User: What chemical problem does a binder face on this PAS domain-containing protein from an unclassified Bradyrhizobium?

Target: MPPKMMGPKIMLCRNPLPLPDHLDDRLQAAVALWQGLKRAENSMPFADDLAQSAVGRLHKAFLLKVFTKPERFRFEFASAGLPEAVIGKFADETTPDAAFGYLRAQASATVEAGEPTLLRLTETSSRELSRLLLPLWENGEVALLLGVVQG

Starting minibinder: MSLAEYLAREELEDNGYADRVENVRLVEEEDGTLTYAAPPKDDESSKPLTVKIYATEEEGKLDLKNIEIE

Predicted complex (target, then binder):
């Protein structure tokens, strides 16, 4: 068993960690969809293989299109439980909603890592939100993010 | 770049500092707190801003409690 995490501890300064073995049901449904779209040994599925109708069957799910130079994220879809009014807007243009706090930071980290990220937001309320972002590939880069909110 | 660094940058942007500071860098790391310095681009007597991120990591997730600019 090679112990390759030699640092004293801190994963906050590192790339995202592997997802936990047990996720809330909604998050797990999104992971299952995403995993099922993978081809062969690819680390992530192609964006073209993800149908919006499949995302629409998830609760509180959304799609972000990834733009470059500068990096921006545009909402392409939002399922039940999220505001439809965000569709077509960039994440930097929206008024903060509890579901989308620090979304750009998480999105940038997910694009850079090419791996899922899970962020829990516990800042201000007795309610906690968890948000999962899952990257999808196109032409040598992450082009799309599938997001799902629990809470 | 780590998720924490991206969080610090977004907090500065959301508070109107993006055009006034250089890229952030980690200057202190304690359990439950990361401290980033954001040096000014044009320092006519300004001190660097500091972004403190209060967060923990548990198996596979970042648990963000708060972010403050000082």

Reply: It must fit a helix and a neighbouring strand, where nonpolar side chains lie among charges and backbone groups that need partners once water is displaced. The starting binder lays its first helix against the target's helix and pairs its fourth strand with the target's strand. All structures and outcomes here come from prediction, so real binding may differ.

User: The first mutant has aspartate in place of the binder's Glu11, which hydrogen-bonds to target Tyr102, and glycine in place of Lys65, which grazes target Thr122 and Glu123. What happens?

Reply: Computed binding goes down, and no reliable pose emerges. Aspartate may be too short to reach Tyr102, or glycine may loosen the strand. The starting design remains the running best.

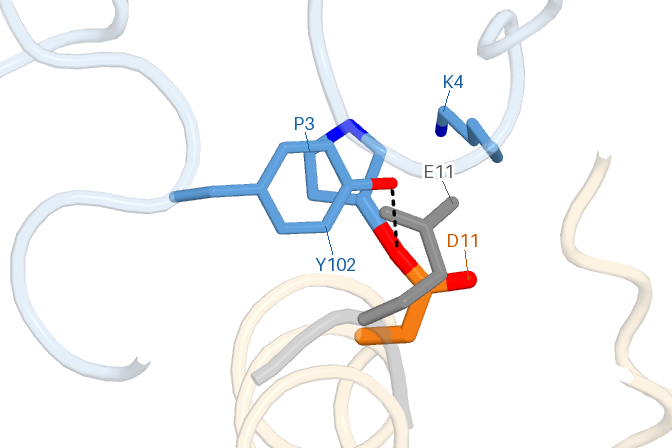
Aspartate in place of binder Glu11, near target Tyr102, with the old side chain gray, the new one orange and target residues blue. Only one of the repeated predictions is pictured each time, with dashes for its possible hydrogen bonds; only those that persist from model to model count as bonds in the text.

User: What about arginine in place of Leu3, which rests on target Gln106 and Ala109, with aspartate in place of Glu13, which forms a salt bridge with target Arg104?

Reply: Predicted binding is greatly reduced, leaving the binder's placement uncertain. Possibly a charge suits leucine's snug site poorly, while the shorter acid strains the salt bridge.

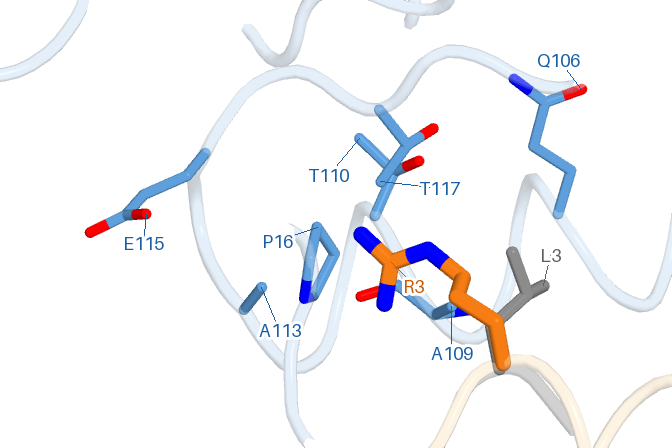
Arginine in place of binder Leu3, with target Gln106, Ala109 and Thr117.

User: And valine in place of that same Leu3, with asparagine in place of Ala55, which brushes target Leu12?

Reply: This is a poorer predicted binder, without a dependable pose. Valine has less reach than leucine and favors helices less, though the asparagine could also be responsible.

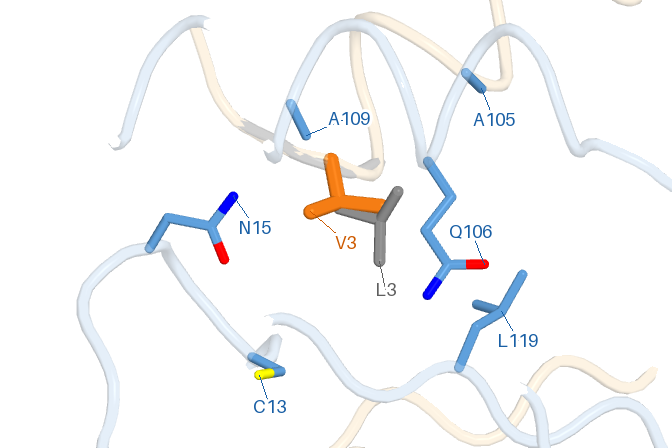
Valine in place of binder Leu3, near target Gln106 and Ala109.

User: Binder Glu57 touches target Met11 and Leu12 and hydrogen-bonds to the Met11 backbone, while Glu59 skims target Pro20. Suppose we have leucine in place of Glu57 and valine in place of Glu59?

Reply: Predicted binding is essentially unchanged, so the running best stays. Leu57 keeps only the Leu12 contact, and Val59 grazes target Pro18 and Pro20. Binder Gly60 gains a backbone hydrogen bond to Pro18, while binder Ala4 and Glu10 lose contacts. Gains and losses may cancel.

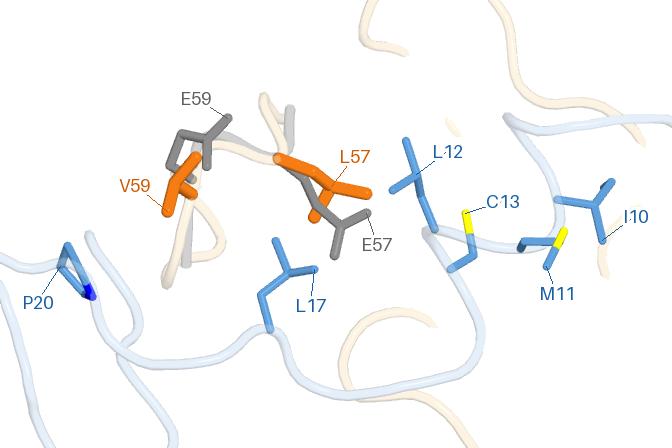
Leucine in place of binder Glu57 and valine in place of Glu59, with target Met11, Leu12 and Pro20.

User: Next is aspartate in place of Glu29, which lightly touches target Lys9, Ile10 and Cys13, and proline in place of Lys65, beside target Thr122.

Reply: The pair is predicted to weaken binding. The binder shifts, Asp29 just reaches target Arg14, and Pro65 makes no lasting contact. The fourth strand loses side-chain contacts with target Leu118 and Arg120 and a backbone hydrogen bond to Thr122, plausibly because proline distorts it.

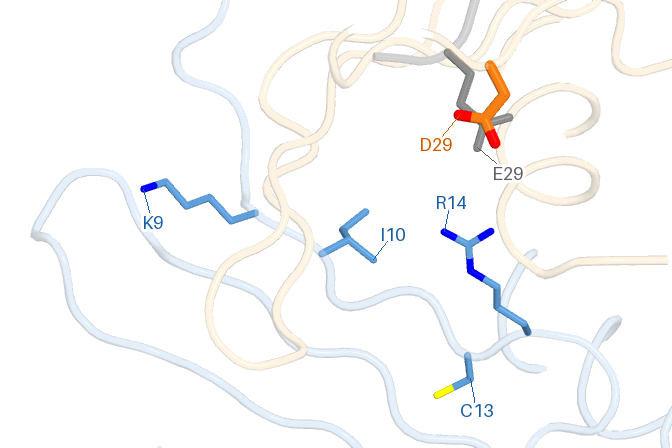
Aspartate in place of binder Glu29, near target Lys9, Cys13 and Arg14.

User: Binder Glu10 lies against target Tyr102, Arg104 and Ala105, hydrogen-bonding to the backbone of each, and Leu34 contacts target Leu12. How does aspartate in place of Glu10 fare with alanine in place of Leu34?

Reply: Computed binding goes down. Asp10 gains a salt bridge with Arg104, but loses Tyr102 and keeps only the Ala105 backbone bond. Ala34 hardly reaches Leu12, and hydrogen bonds to target Thr122 disappear. The new contacts apparently cannot repay what the shorter side chains give up.

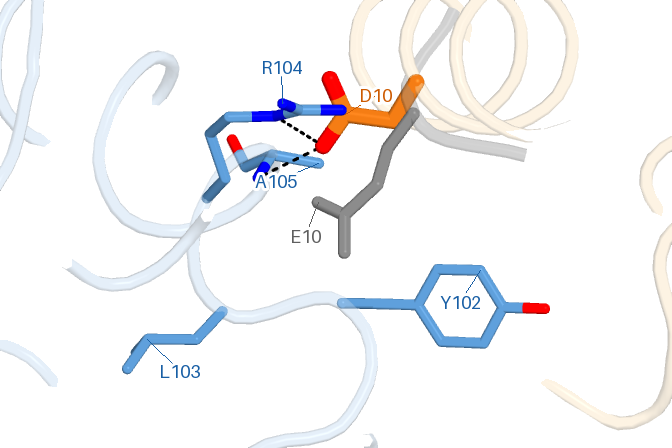
Aspartate in place of binder Glu10, with target Tyr102, Arg104 and Ala105.

User: Binder Tyr6 covers target Ala105, Ser108, Ala109 and Glu112, hydrogen-bonding to the last. Lys61 lies on target Leu118, near positively charged Arg120. What of glutamine in place of Tyr6 and aspartate in place of Lys61?

Reply: Computed binding goes down sharply, with no trustworthy pose. Removing a like charge sounds helpful, but aspartate suits strands poorly, and glutamine probably cannot cover the small helix residues as a ring does.

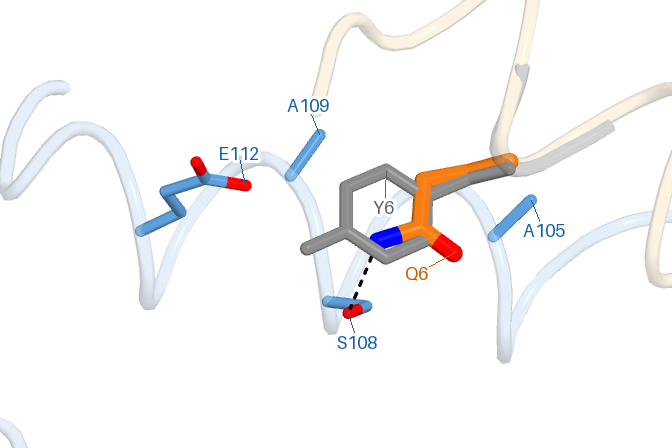
Glutamine in place of binder Tyr6, facing target Ala105, Ser108, Ala109 and Glu112.

User: Now take arginine in place of Glu59 and asparagine in place of Gly60. Both loop residues only graze the target, Glu59 at Pro20 and Gly60 at Leu17, Pro18, Pro20 and Leu118.

Reply: Predicted binding is greatly improved, and this mutant becomes the running best. The pose shifts, with both new residues against target Pro18. Asn60 also contacts target Thr117, hydrogen-bonds to Glu115 and the Pro116 backbone, and pairs its own backbone with Leu118. Binder Glu10 loses two backbone bonds, but anchoring the loop probably outweighs that. The two mutations' shares cannot be separated.

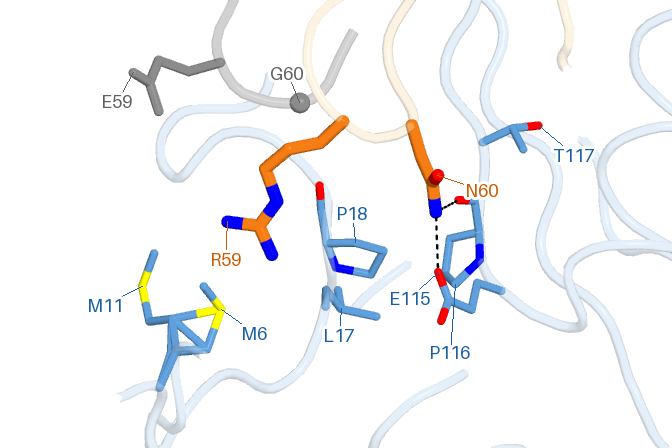
Asparagine in place of binder Gly60 and arginine in place of Glu59, with target Pro18, Glu115, Pro116 and Thr117.

User: On that design, what about threonine in place of Asn60, with arginine in place of Leu62, which touches target Leu119 and pairs with the Leu118 and Arg120 backbone?

Reply: It is a much poorer predicted binder, with no clear placement. Threonine may miss the amide's hydrogen bonds, and arginine would bring charge against a nonpolar leucine.

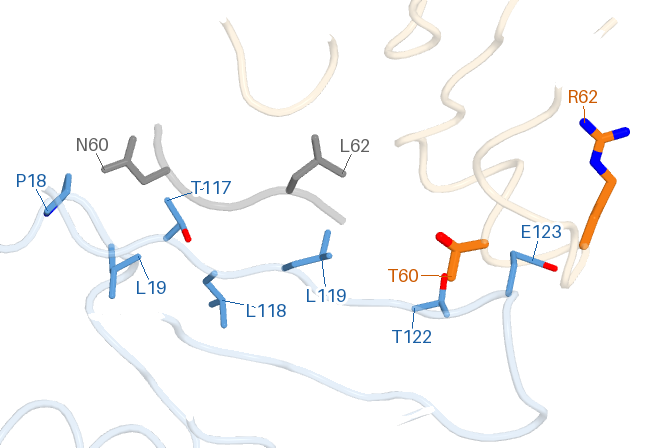
Threonine in place of binder Asn60 and arginine in place of Leu62, near target Thr117, Leu118 and Leu119.

User: And arginine in place of Glu10, still against target Tyr102, Arg104 and Ala105, with glycine in place of Lys65, now resting on target Thr122?

Reply: These mutations are predicted to weaken binding severely, and the pose is unresolved. Arg10 might be repelled by target Arg104, though glycine at binder position 65 has also appeared in an earlier setback.

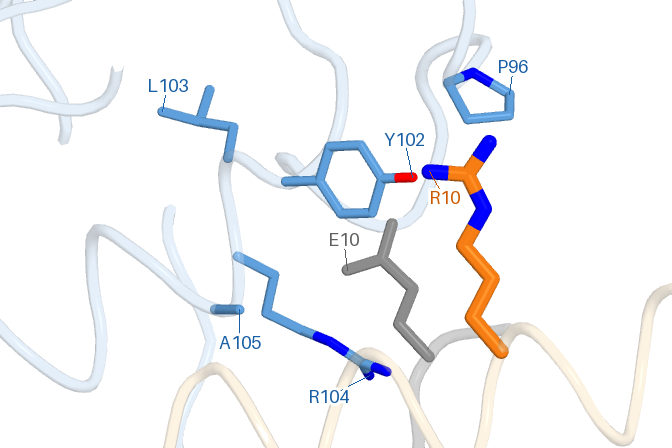
Arginine in place of binder Glu10, near target Tyr102, Arg104 and Ala105.

User: What about glutamine in place of the same Glu10, together with methionine in place of Leu3, on target Gln106 and Ala109?

Reply: Computed binding goes up, and both are carried forward. Gln10 keeps glutamate's contacts, including the Ala105 backbone bond, so a negative charge seems unnecessary there. Met3 leaves Gln106 but reaches from Ala109 to target Thr117 and Leu119. Its flexible, nonpolar chain may help by spanning helix and strand.

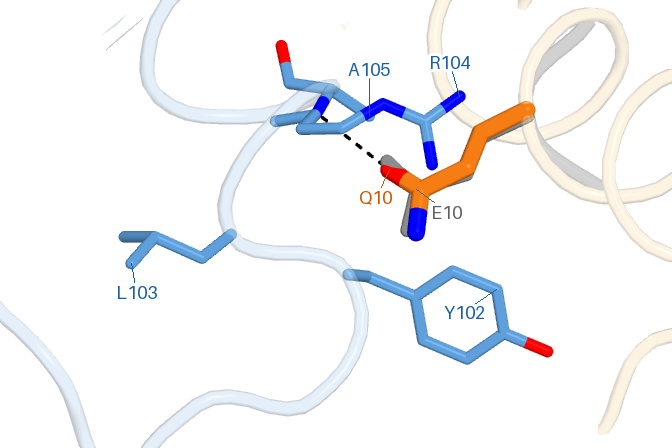
Glutamine in place of binder Glu10, with target Tyr102, Arg104 and Ala105.

User: Binder Leu7 sits on target Tyr102 and Ala105, and Lys61 on target Leu118 and Arg120. What follows from phenylalanine in place of Leu7 and arginine in place of Lys61?

Reply: This is a better predicted binder and the new running best. Phe7 adds target Gln106 and Leu119, suggesting that the ring fills spare room between helix and strand. Binder Met3 trades Leu119 for Gln106, and Leu64 gains Leu119. Arg61 contacts target Pro20 and Leu118 and may contribute too, despite remaining near Arg120.

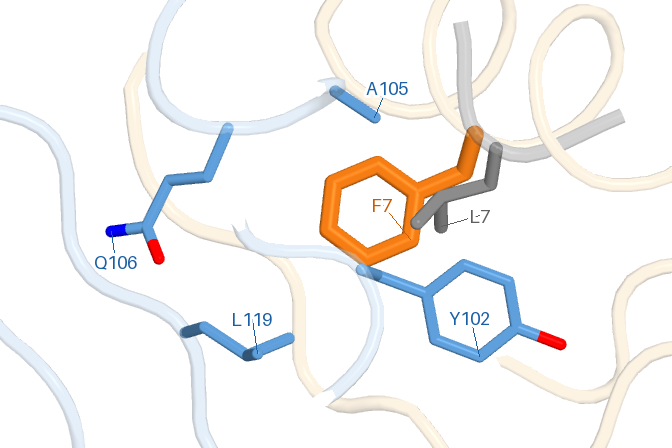
Phenylalanine in place of binder Leu7, among target Tyr102, Ala105, Gln106 and Leu119.

User: Consider lysine in place of Glu58, which has no stable target contact, and glycine in place of Asn60, which engages target Glu115 through Leu118.

Reply: Predicted binding is strongly reduced. Neither new residue holds on to the target, and binder Met1 loses its hydrogen bond to target Glu112. Losing the asparagine's network is the likeliest cause, though the charge reversal may matter.

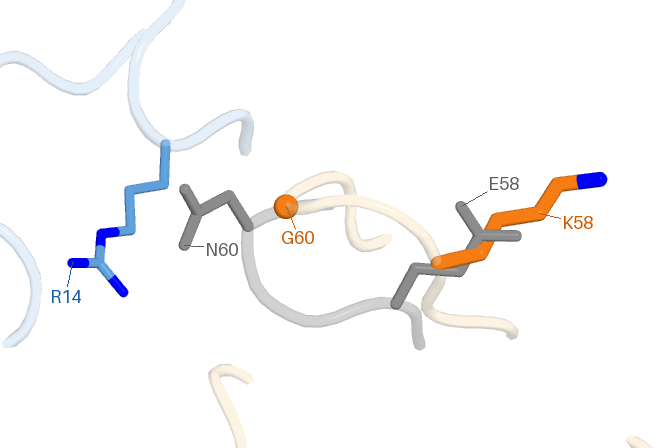
Glycine in place of binder Asn60 and lysine in place of Glu58, with target Arg14.

User: How about alanine in place of that Asn60, plus tryptophan in place of Gln10, which hydrogen-bonds to the target's Ala105 backbone?

Reply: Computed binding goes down steeply, and no convincing pose is found. Alanine has no side-chain hydrogen bonds to offer, and tryptophan may be too bulky beside target Tyr102 and Arg104.

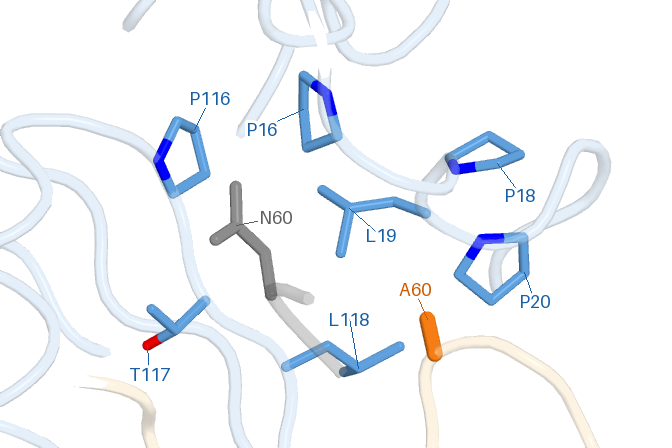
Alanine in place of binder Asn60, near target Pro116, Thr117 and Leu118.

User: In the paired strand, binder Leu62 touches target Leu119, and Leu64 touches target Tyr102, Leu119 and Leu121. What about threonine in place of Leu62 and valine in place of Leu64?

Reply: The mutant is a far poorer predicted binder. The pose shifts and the backbone pairing survives, but of those side-chain contacts only Val64 against Leu121 remains. Both replacements suit strands, yet seem too short to cover this nonpolar surface.

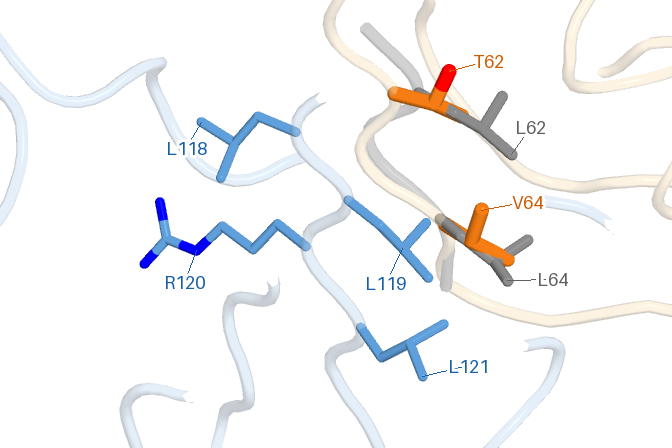
Threonine in place of binder Leu62 and valine in place of Leu64, along target Leu118 to Leu121.

User: What happens with proline in place of Glu13, the salt-bridge partner of target Arg104, and isoleucine in place of Glu58, which has no regular partner?

Reply: Predicted binding is reduced by a wide margin. Neither new residue keeps contact with the target. Proline removes the salt bridge and may bend the helix, while the contacts reveal nothing about isoleucine's part.

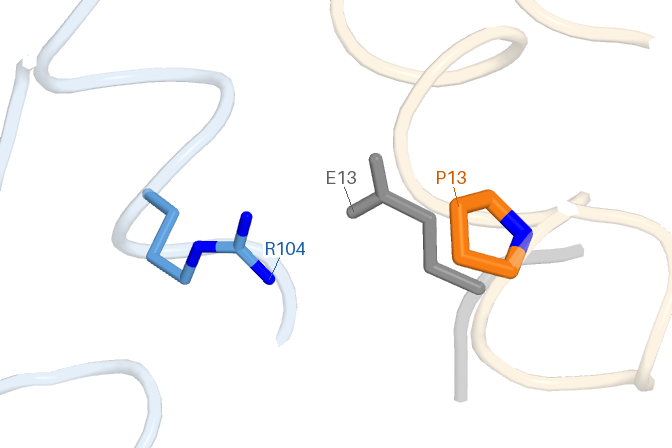
Proline in place of binder Glu13, with target Arg104.

User: And methionine in place of Tyr6, which covers the target helix and hydrogen-bonds to Glu112, with glutamate in place of Asp63, which lies against target Arg120?

Reply: This is predicted to weaken binding. Met6 touches the same four residues but lacks the hydrogen bond, while Glu63 stays against Arg120 and binder Met3 regains target Leu119. Tyrosine's hydroxyl and flat ring probably matter, although the glutamate cannot be excluded.

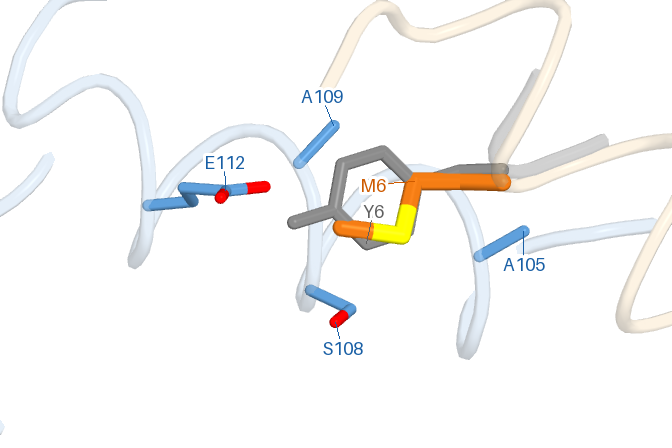
Methionine in place of binder Tyr6, against target Ala105, Ser108, Ala109 and Glu112.

User: Which design is best overall, and what does this target want?

Reply: The best carries Met3, Phe7, Gln10, Arg59, Asn60 and Arg61. It is a much better predicted binder than the start, with a confidently modelled interface.

Final minibinder: MSMAEYFARQELEDNGYADRVENVRLVEEEDGTLTYAAPPKDDESSKPLTVKIYATEERNRLDLKNIEIE

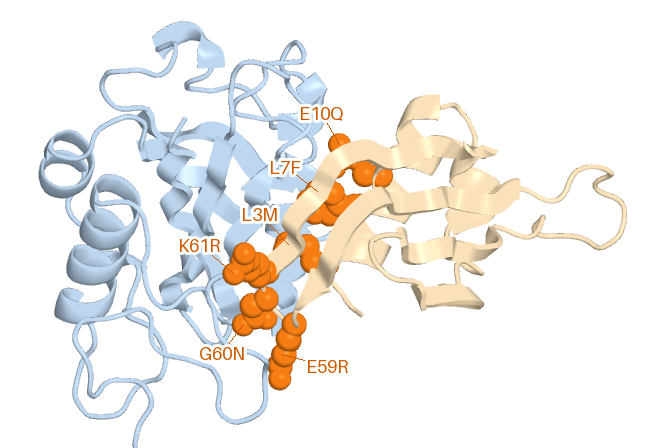
The whole final complex, with the target pale blue, the binder pale orange and side chains that differ from the start as orange spheres.

Since mutations came in pairs, individual preferences are inferences. The predictions favor sizeable nonpolar side chains over the target's Tyr102, Ala105, Ala109, Leu119 and Leu121, supplied by binder Met3, Phe7, Leu62 and Leu64. They also favor backbone pairing along target Leu118 to Thr122, led by binder Asn60 hydrogen-bonding to target Glu115 and Pro116, with binder Arg59 forming a salt bridge to Glu115.

Along the target helix, they favor binder Tyr6 reaching Glu112, a glutamine-length polar residue at position 10 for the Ala105 backbone, Glu11 for Tyr102, and acids at 13 and 14 for Arg104. They disfavor shorter or charged residues at the nonpolar positions, arginine or tryptophan at 10, losing Asn60, and proline or glycine within the contacting helix or strand.